The target is an HTH arsR-type domain-containing protein from Thioclava pacifica: MRILEAQEPKWRRMLLSVLSALAEPTRLEAMRLLRDGNEHCVCELMERIGATQSRMSRHMRVLKDAGLVIDRRDRQWVRYRLNPTMPAEIALVLEAIVRVGSANDRSAA

The starting binder is a nanobody (VHH) of 120 residues: QVQLQESGGGLVQPGGSLRLSCAASGSISSINLMGWYRQTPGNQRELVATILSGGITDYADSLKGRFTISRENAENTVYLQMNSLKPEDTAIYYCKYTDYSPGSPVKFYWGQGTQVTVSS

Folding the sequences together gives this model.
């Protein structure tokens, strides 16, 4: 009875989905590039990250399904940007995550 | 329900300095991020610098060392000190406010922009 009545809290499922989506080098770098809030075409993401179109599209689908990005079809291209309505707590966590490499890059330069 | 007012832009010679200000008013959240973006004609806005309500800063790599962001929380005002200005810094500078209030979607607010022109 108690085991069957235990429900995974919606917040935990959402958080785990987000963390799982970010636990991959290509997807993490994509989020760092999208931090400026602009739309970026998949072609630009492919070039800057060094991934094939099919791999990039699959990665971006994972990020979209986790609620981290939204897409827009622009003629023959798909454009991505940060989800402007993601939960504030998730947005704050993401902000902290995308800053980690910036500090390290500063010291290396 | 946050309003942003930028000021401090203008015309300056290469090598000069300017200090931009952005005052936020309205329903100010305790957890927020304020920052500066800039935009040239034909291009998207690019990040310049951000500062969390707790004081932690972040900068675009190419601008670190020349630009310093700071904030005064009592007046909900952020400043961008721009030193050693170059013609390529010519742009409209926009203030951005991000509301991280727990339990709601993130919200973004933009200022109207202030022009910075660096010309020889």
């Amino acid at each position: 009875m108690r085991i069957l009545e235990a429900q995974e809290p919606k917040w935990r499922r959402m958080l785990l989905s987000v963390l799982s989506a970010l636990a991959e080098p290509t997807r993490l770098e994509a989020m760092r590039l999208l931090r400026d809030g602009n739309e970026h075409c998949v072609c630009e993401l492919m070039e800057r990250i060094g991934a094939t179109q099919s791999r990039m599209s699959r990665h971006m689908r994972v990020l979209k399904d986790a609620g981290l990005v939204i897409d827009r079809r622009d003629r023959q291209w798909v454009r991505y940007r940060l989800n402007p309505t993601m939960p504030a707590e998730i947005a704050l966590v993401l902000e902290a995550i995308v800053r980690v490499g910036s500090a390290n890059d500063r010291s290396a330069a | 329900q946050v309003q942003l007012q930028e000021s401090g832009g203008g015309l300056v010679q290469p090598g000069g300095s300017l200090r931009l200000s952005c005052a936020a008013s309205g329903s100010i959240s305790s957890i927020n991020l304020m920052g500066w973006y800039r935009q040239t004609p034909g291009n998207q806005r690019e990040l310049v610098a951000t500062i969390l309500s707790g004081g932690i800063t972040d900068y675009a790599d190419s601008l670190k060392g020349r630009f310093t962001i700071s904030r005064e929380n009592a007046e909900n005002t952020v400043y961008l000190q721009m030193n050693s200005l170059k013609p390529e810094d010519t742009a409209i500078y926009y203030c951005k406010y991000t509301d991280y209030s727990p339990g709601s979607p993130v919200k973004f607010y933009w200022g109207q922009g202030t022009q910075v022109t660096v010309s020889s």

Every structure and outcome here is a computed prediction, and none has been measured in the lab. Numbering runs sequentially along each chain, without an antibody scheme.

The site combines helices and loops. The binder's CDR3 loop follows the target from Pro84 to Leu92, making backbone hydrogen bonds along the way. CDR1 rests against target Leu92 and Glu95, while CDR2 gathers around target Arg99 and reaches Arg35. The nanobody's framework meets a target loop containing Asp36, Asn38 and Glu39. Each mutant is built on the running best, initially the starting design, and compared with it.

## Mutant 1: Thr57Ile and Pro105Gly

The predicted effect of Thr57Ile with Pro105Gly is strongly negative. In CDR2, position 57 only grazes the target as either residue. In CDR3, proline sits against target Thr85, whereas glycine merely brushes that area. Glycine may also loosen the loop, though this pair cannot assign blame. A new hydrogen bond from binder Gln44 to target Asn38 does not compensate.

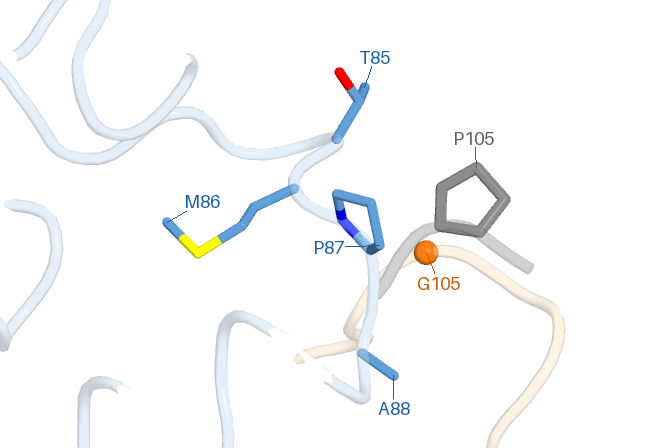
Pro105Gly beside target Thr85, Met86, Pro87 and Ala88, with the old side chain gray, the new residue orange and the target blue. In every panel, a dashed line is a polar contact in that particular model; the text counts only contacts that most of the models share.

## Mutant 2: Leu33Phe and Asp99Asn

With Leu33Phe and Asp99Asn, the modelled interface deteriorates sharply. Beforehand, CDR1's Leu33 leans on target Glu95, and CDR3's Asp99 just reaches target Ala88. Afterward, the binder cannot be placed reliably. A bulky ring might crowd the helix, or the lost charge might unsettle CDR3.

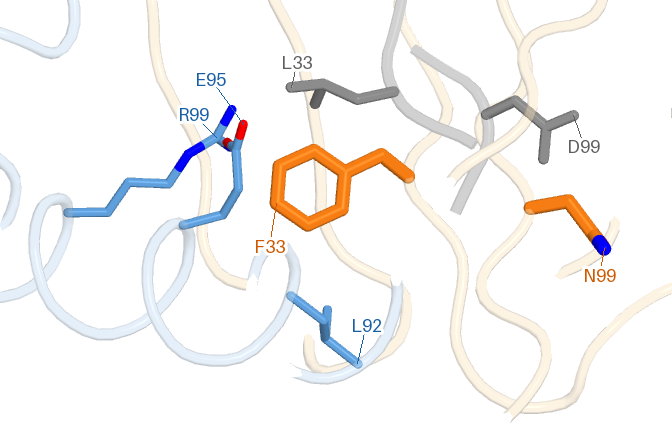
Leu33Phe and Asp99Asn, shown with target Leu92, Glu95 and Arg99.

## Mutant 3: Tyr100Thr

Tyr100Thr is computed to be highly unfavorable. This CDR3 tyrosine covers Ala91 and Leu92, a hydrophobic patch on a target helix, and without it no dependable binding arrangement emerges. Threonine is probably too short to replace the ring's broad face.

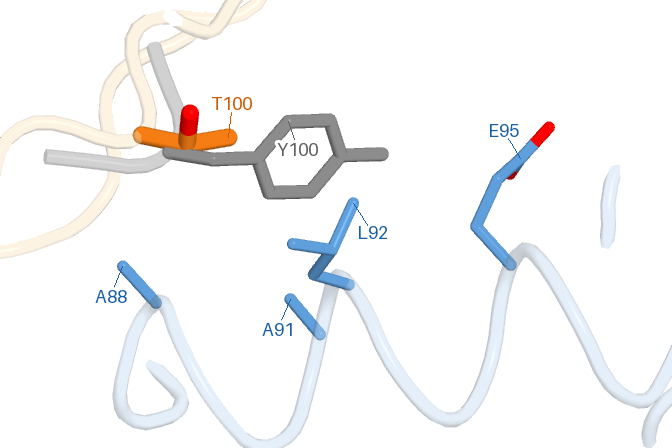
Tyr100Thr laid onto the earlier design's pose, near target Ala88, Ala91, Leu92 and Glu95.

## Mutant 4: Pro105Gly

On its own, Pro105Gly has a negative predicted effect. Firm contact with target Thr85 gives way to glancing contacts from Thr85 through Ala88. Glycine has no side chain to bury and frees the backbone, and either could be costly. The setback is smaller than in mutant 1, suggesting that Thr57Ile adds harm there.

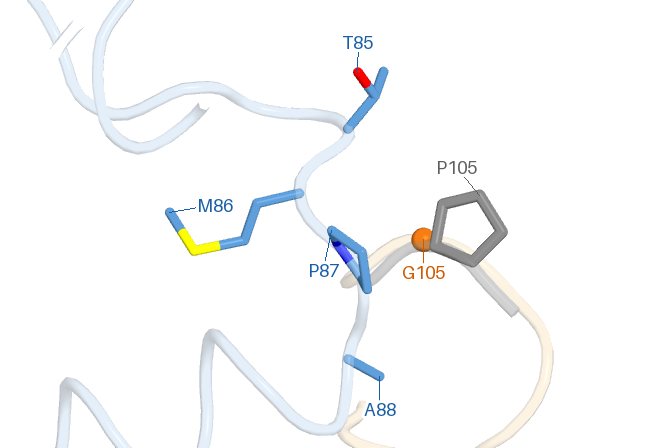
Pro105Gly alongside the target stretch from Thr85 to Ala88.

## Mutant 5: Pro105Gly and Phe108Tyr

Combining Pro105Gly with Phe108Tyr is computed to be unfavorable. Glycine again only skims the target, while the ring at binder position 108 stays against target Pro84. The result resembles that of glycine alone, so the added hydroxyl offers no evident rescue.

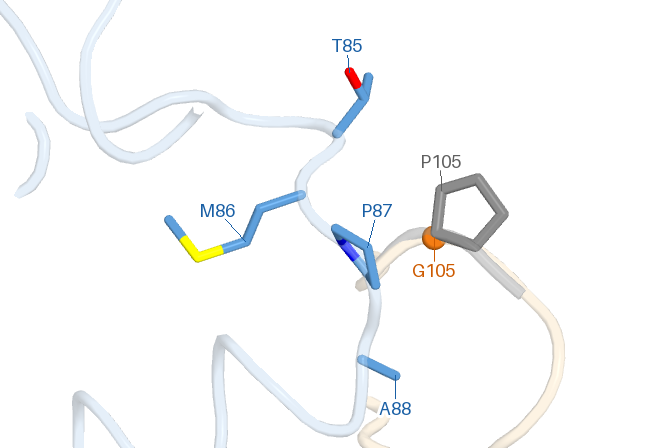
The Pro105Gly edit of this pair, with target Thr85, Met86, Pro87 and Ala88.

## Mutant 6: Pro105Asp

Pro105Asp leaves the prediction essentially unchanged, and the starting design remains the running best. Aspartate lies against target Thr85 just as proline does. Proline's rigid ring thus seems dispensable, provided a side chain maintains the contact.

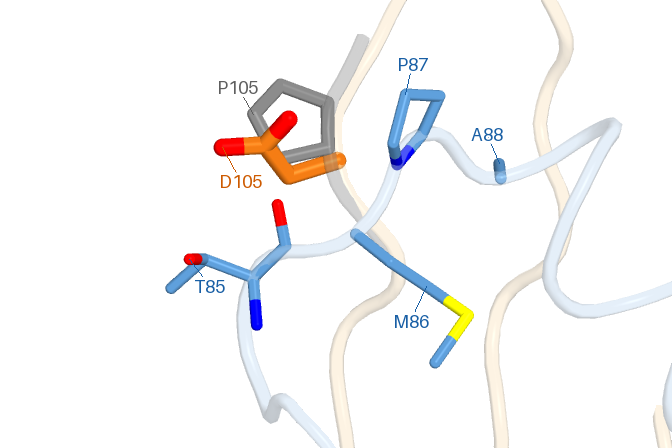
Pro105Asp next to target residues Thr85 through Ala88.

## Mutant 7: Leu52Asp and Asp58Tyr

The modelled interface deteriorates greatly with Leu52Asp and Asp58Tyr, both in CDR2. Position 52 trades its packing against target Arg99 for a salt bridge, while position 58 trades its salt bridge with target Arg35 for packing and no longer rests on Arg99. Binder Ile56 now presses on Arg99, but binder Thr50 loses its hydrogen bond to it. One new charge pair apparently cannot replace the original network.

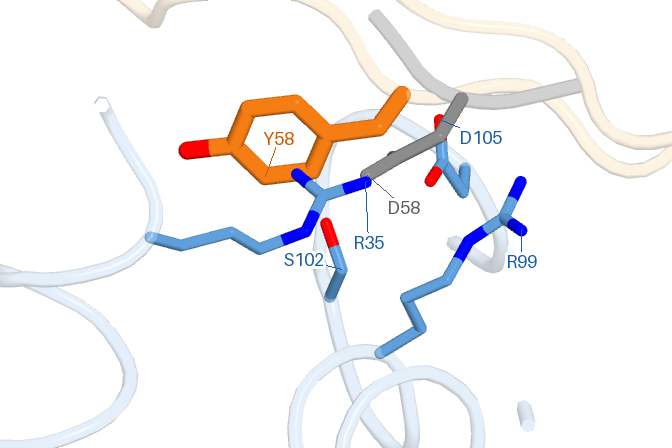
Asp58Tyr among target Arg35, Arg99, Ser102 and Asp105.

## Mutant 8: Asp58Asn and Pro102Leu

Together, Asp58Asn and Pro102Leu have a strongly negative predicted effect. Asparagine stays against target Arg99 but, being neutral, loses the salt bridge to target Arg35. Binder position 102 contacts target Glu89 either way. That salt bridge also disappears in mutant 7, making it the likely cause, although neither mutant isolates it.

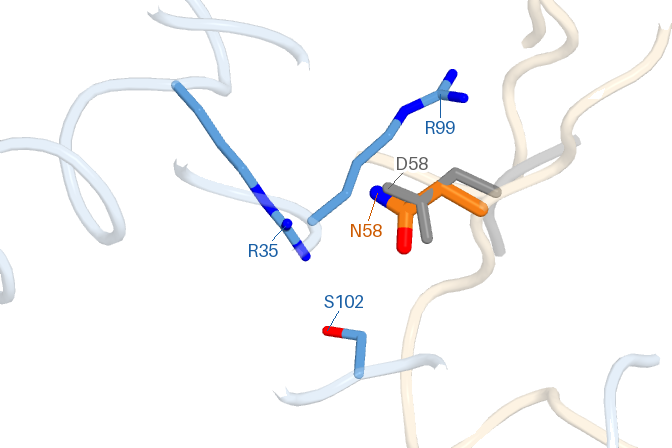
Asp58Asn with target Arg35, Arg99 and Ser102.

## Mutant 9: Asp99Ser and Val106Arg

Asp99Ser with Val106Arg is computed to be very unfavorable. Serine gives up only a faint contact with target Ala88. Valine nestles among target Thr85, Met86 and Ala91 and shares a backbone hydrogen bond with Met86, while arginine keeps just the Ala91 contact. Binder Phe108 also comes away from target Pro84. The long, charged side chain may be prying this part of CDR3 loose.

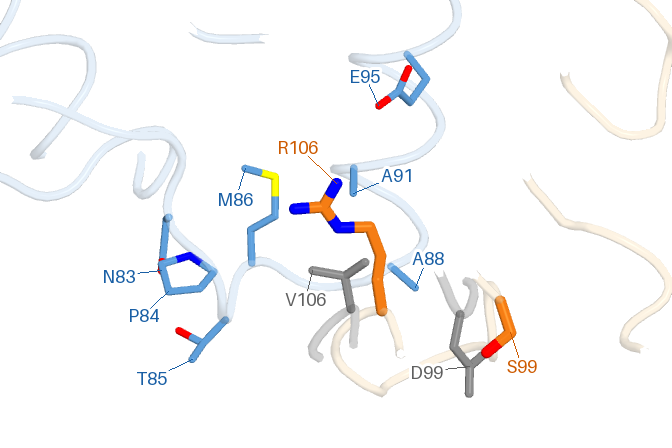
Val106Arg and Asp99Ser, with target residues including Pro84, Thr85, Met86 and Ala91.

## Mutant 10: Pro105Leu

With Pro105Leu, the modelled interface improves, and this mutant becomes the running best. Leucine preserves the contact with target Thr85 and extends to target Pro87. Its branched hydrocarbon is a natural partner for a nonpolar proline ring, which plausibly explains the gain.

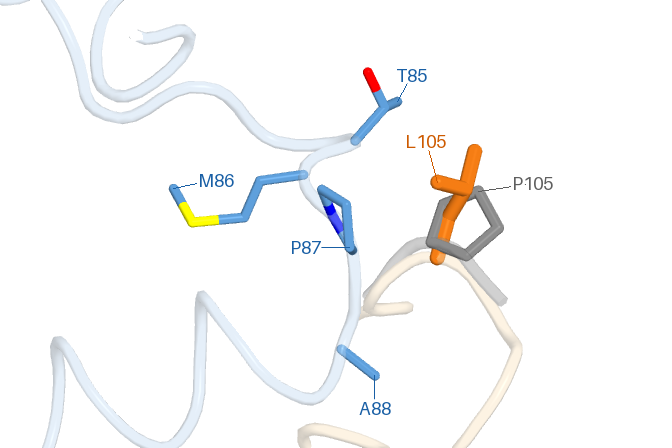
Pro105Leu beside target Thr85, Met86, Pro87 and Ala88.

## Mutant 11: Thr57Asn

The predicted effect of Thr57Asn is neutral, so the edit is not kept. Threonine lightly touches target Arg99 and Asp105, whereas asparagine makes a backbone hydrogen bond to Arg99. An extra bond need not pay off, perhaps because its partners must give up bonds to water.

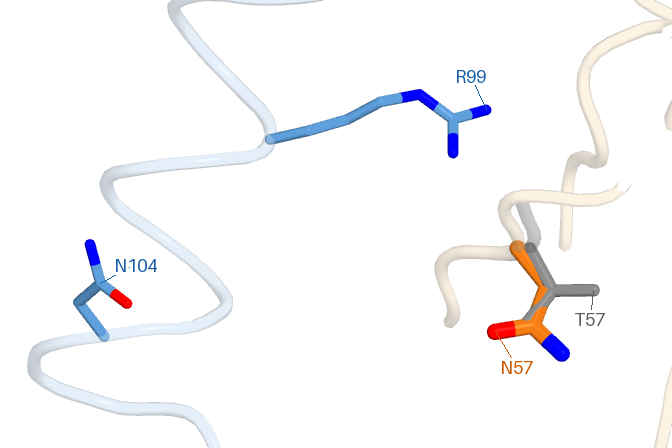
Thr57Asn near target Arg99 and Asn104.

## Mutant 12: Ile31Tyr and Phe108Tyr

Adding Ile31Tyr and Phe108Tyr is computed to be unfavorable. The tyrosines keep their predecessors' target partners, Leu92 and Pro84 respectively, but binder Leu105 loses its hold on target Pro87. The larger side chains may shift the fit, though which one matters is unresolved.

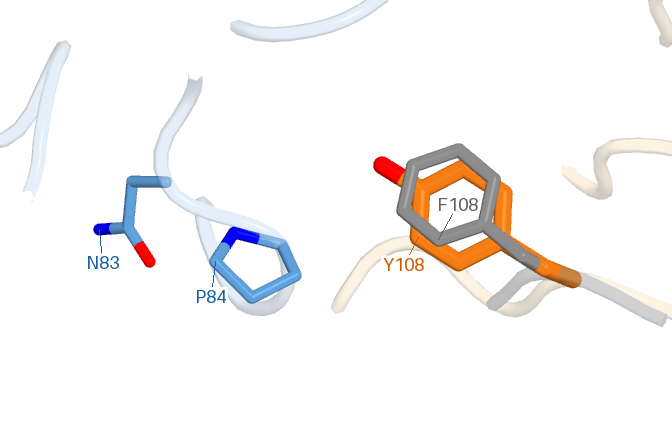
Phe108Tyr with target Asn83 and Pro84.

## Mutant 13: Thr57Ile and Asp99Tyr

Under Thr57Ile and Asp99Tyr, the modelled interface deteriorates severely, and the binder's placement becomes uncertain. Both original residues make only marginal contact with the target, so their contacts do not explain the result. They may instead help shape their own loops.

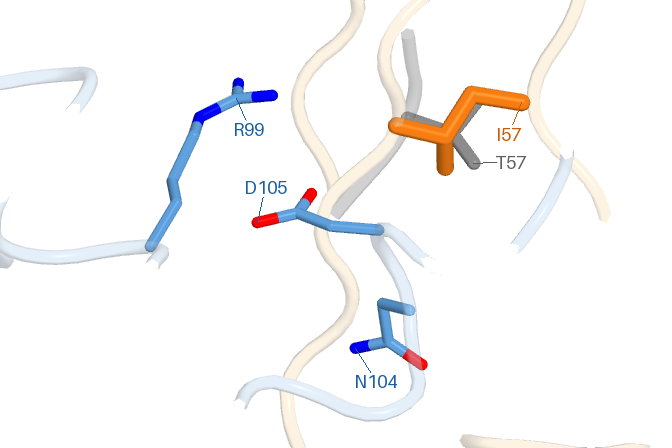
Thr57Ile laid onto the earlier design's pose, near target Arg99, Asn104 and Asp105.

## Mutant 14: Ile56Asn and Ser104Thr

For Ile56Asn with Ser104Thr, the predicted effect is positive, and both join Leu105 in the running best. Asparagine retains the backbone hydrogen bond to target Arg99 and adds another, as suits a polar amide beside arginine. Threonine keeps serine's backbone pairing with target Ala88. The new bond is an appealing explanation, but either edit could contribute.

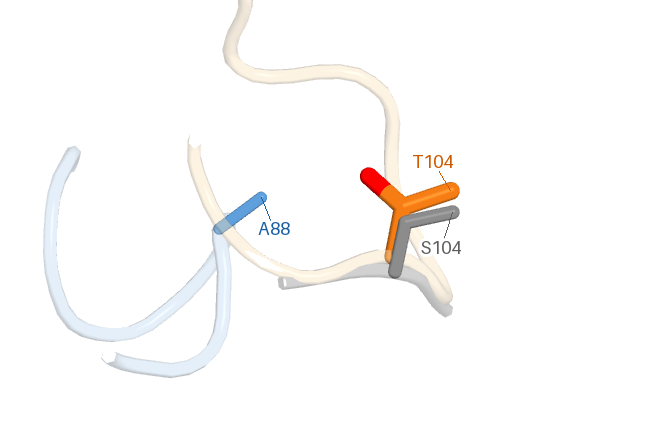
Ser104Thr beside target Ala88.

## Mutant 15: Ile51Lys and Thr104Trp

Ile51Lys and Thr104Trp are computed to be strongly unfavorable together. Lysine loses isoleucine's slight contact with target Arg99, while tryptophan preserves the backbone bond to target Ala88. Binder Tyr100 gains a hydrogen bond to target Glu95, but binder Asn56 loses its added bond to Arg99. Positive charge might disturb CDR2 near that arginine, or tryptophan might be too bulky for CDR3.

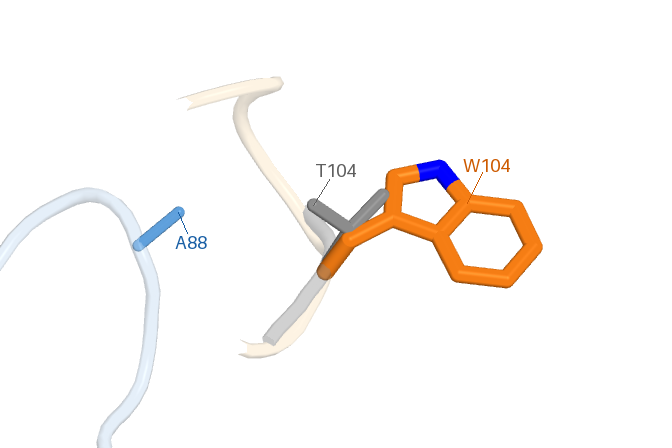
Thr104Trp next to target Ala88.

## Mutant 16: Tyr100Arg

Tyr100Arg has a large negative predicted effect. The ring that covers target Ala91 and Leu92 is gone, and no trustworthy complex is predicted. Since neither short threonine nor long, charged arginine can stand in, this patch seems to prefer a broad, largely nonpolar surface.

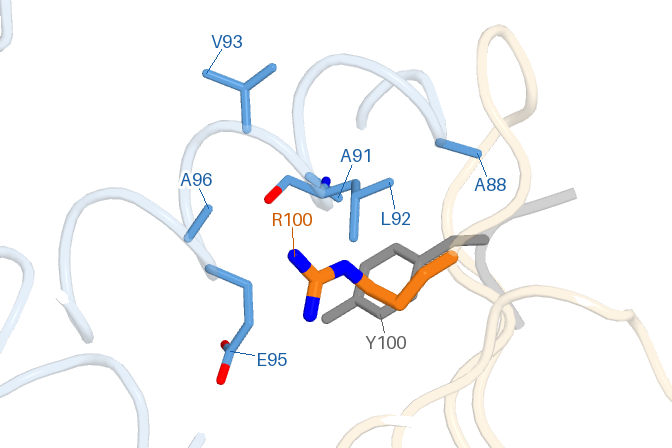
Tyr100Arg laid onto the earlier design's pose, with target residues including Ala91, Leu92 and Glu95.

## Mutant 17: Leu105Arg

With Leu105Arg, the modelled interface holds about level, and leucine stays. In the current running best, leucine's firm contact is with target Thr85 alone, and arginine maintains it, perhaps through its hydrocarbon stem. Contact with target Pro87 may therefore be only part of leucine's earlier advantage.

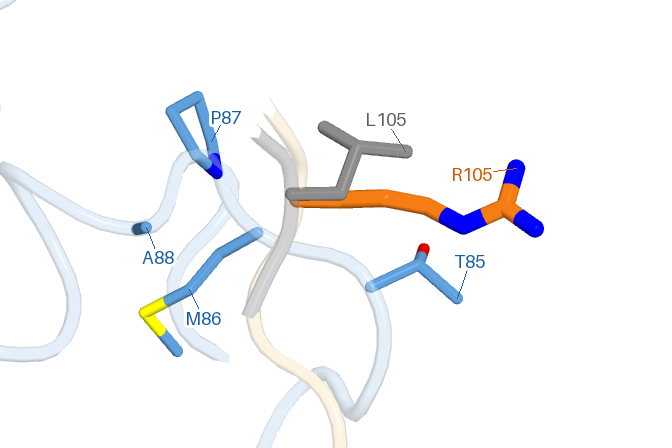
Leu105Arg alongside target Thr85, Met86, Pro87 and Ala88.

## What the target wants

The best design overall is mutant 14, which carries Ile56Asn, Ser104Thr and Pro105Leu. It is computed to be far more favorable than the start, and its interface is predicted with confidence.

Its sequence is: QVQLQESGGGLVQPGGSLRLSCAASGSISSINLMGWYRQTPGNQRELVATILSGGNTDYADSLKGRFTISRENAENTVYLQMNSLKPEDTAIYYCKYTDYSPGTLVKFYWGQGTQVTVSS

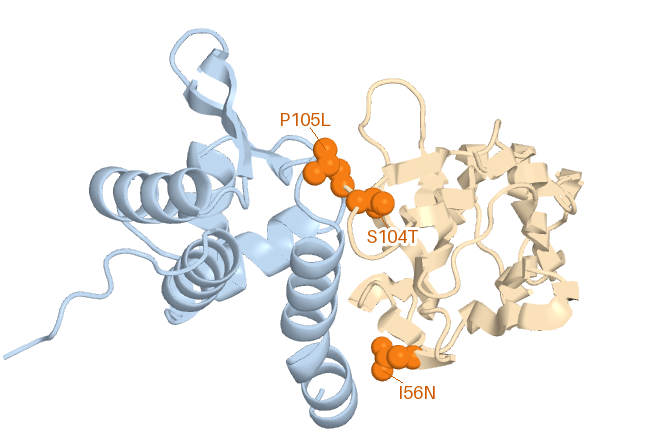
The whole final complex, with the target pale blue, the binder pale orange and side chains that differ from the start as orange spheres.

Along the target stretch from Pro84 to Leu92, the predictions favor a CDR3 that combines backbone hydrogen bonds with nonpolar packing. Binder Tyr100 covers target Ala91 and Leu92, compact Val106 pairs with target Met86, Thr104 pairs with target Ala88, and Phe108 meets target Pro84. Binder position 105 accepts varied side chains against target Thr85, with leucine ahead of proline and arginine about equal to leucine.

Around the target's arginines, the predictions favor acidic and polar partners. Binder Asp58 forms a salt bridge with target Arg35, while Thr50 and Asn56 hydrogen bond to target Arg99 and Leu52 lies against it. In the final model, the unedited framework residue Asp61 also pairs with target Arg106.

The predictions argue against glycine at binder position 105 and threonine or arginine at 100. On the less direct evidence of paired edits, they also discourage removing the charge at 58, adding a positive one at 51 or 106, placing isoleucine at 57, or replacing binder Asp99, however little it touches the target.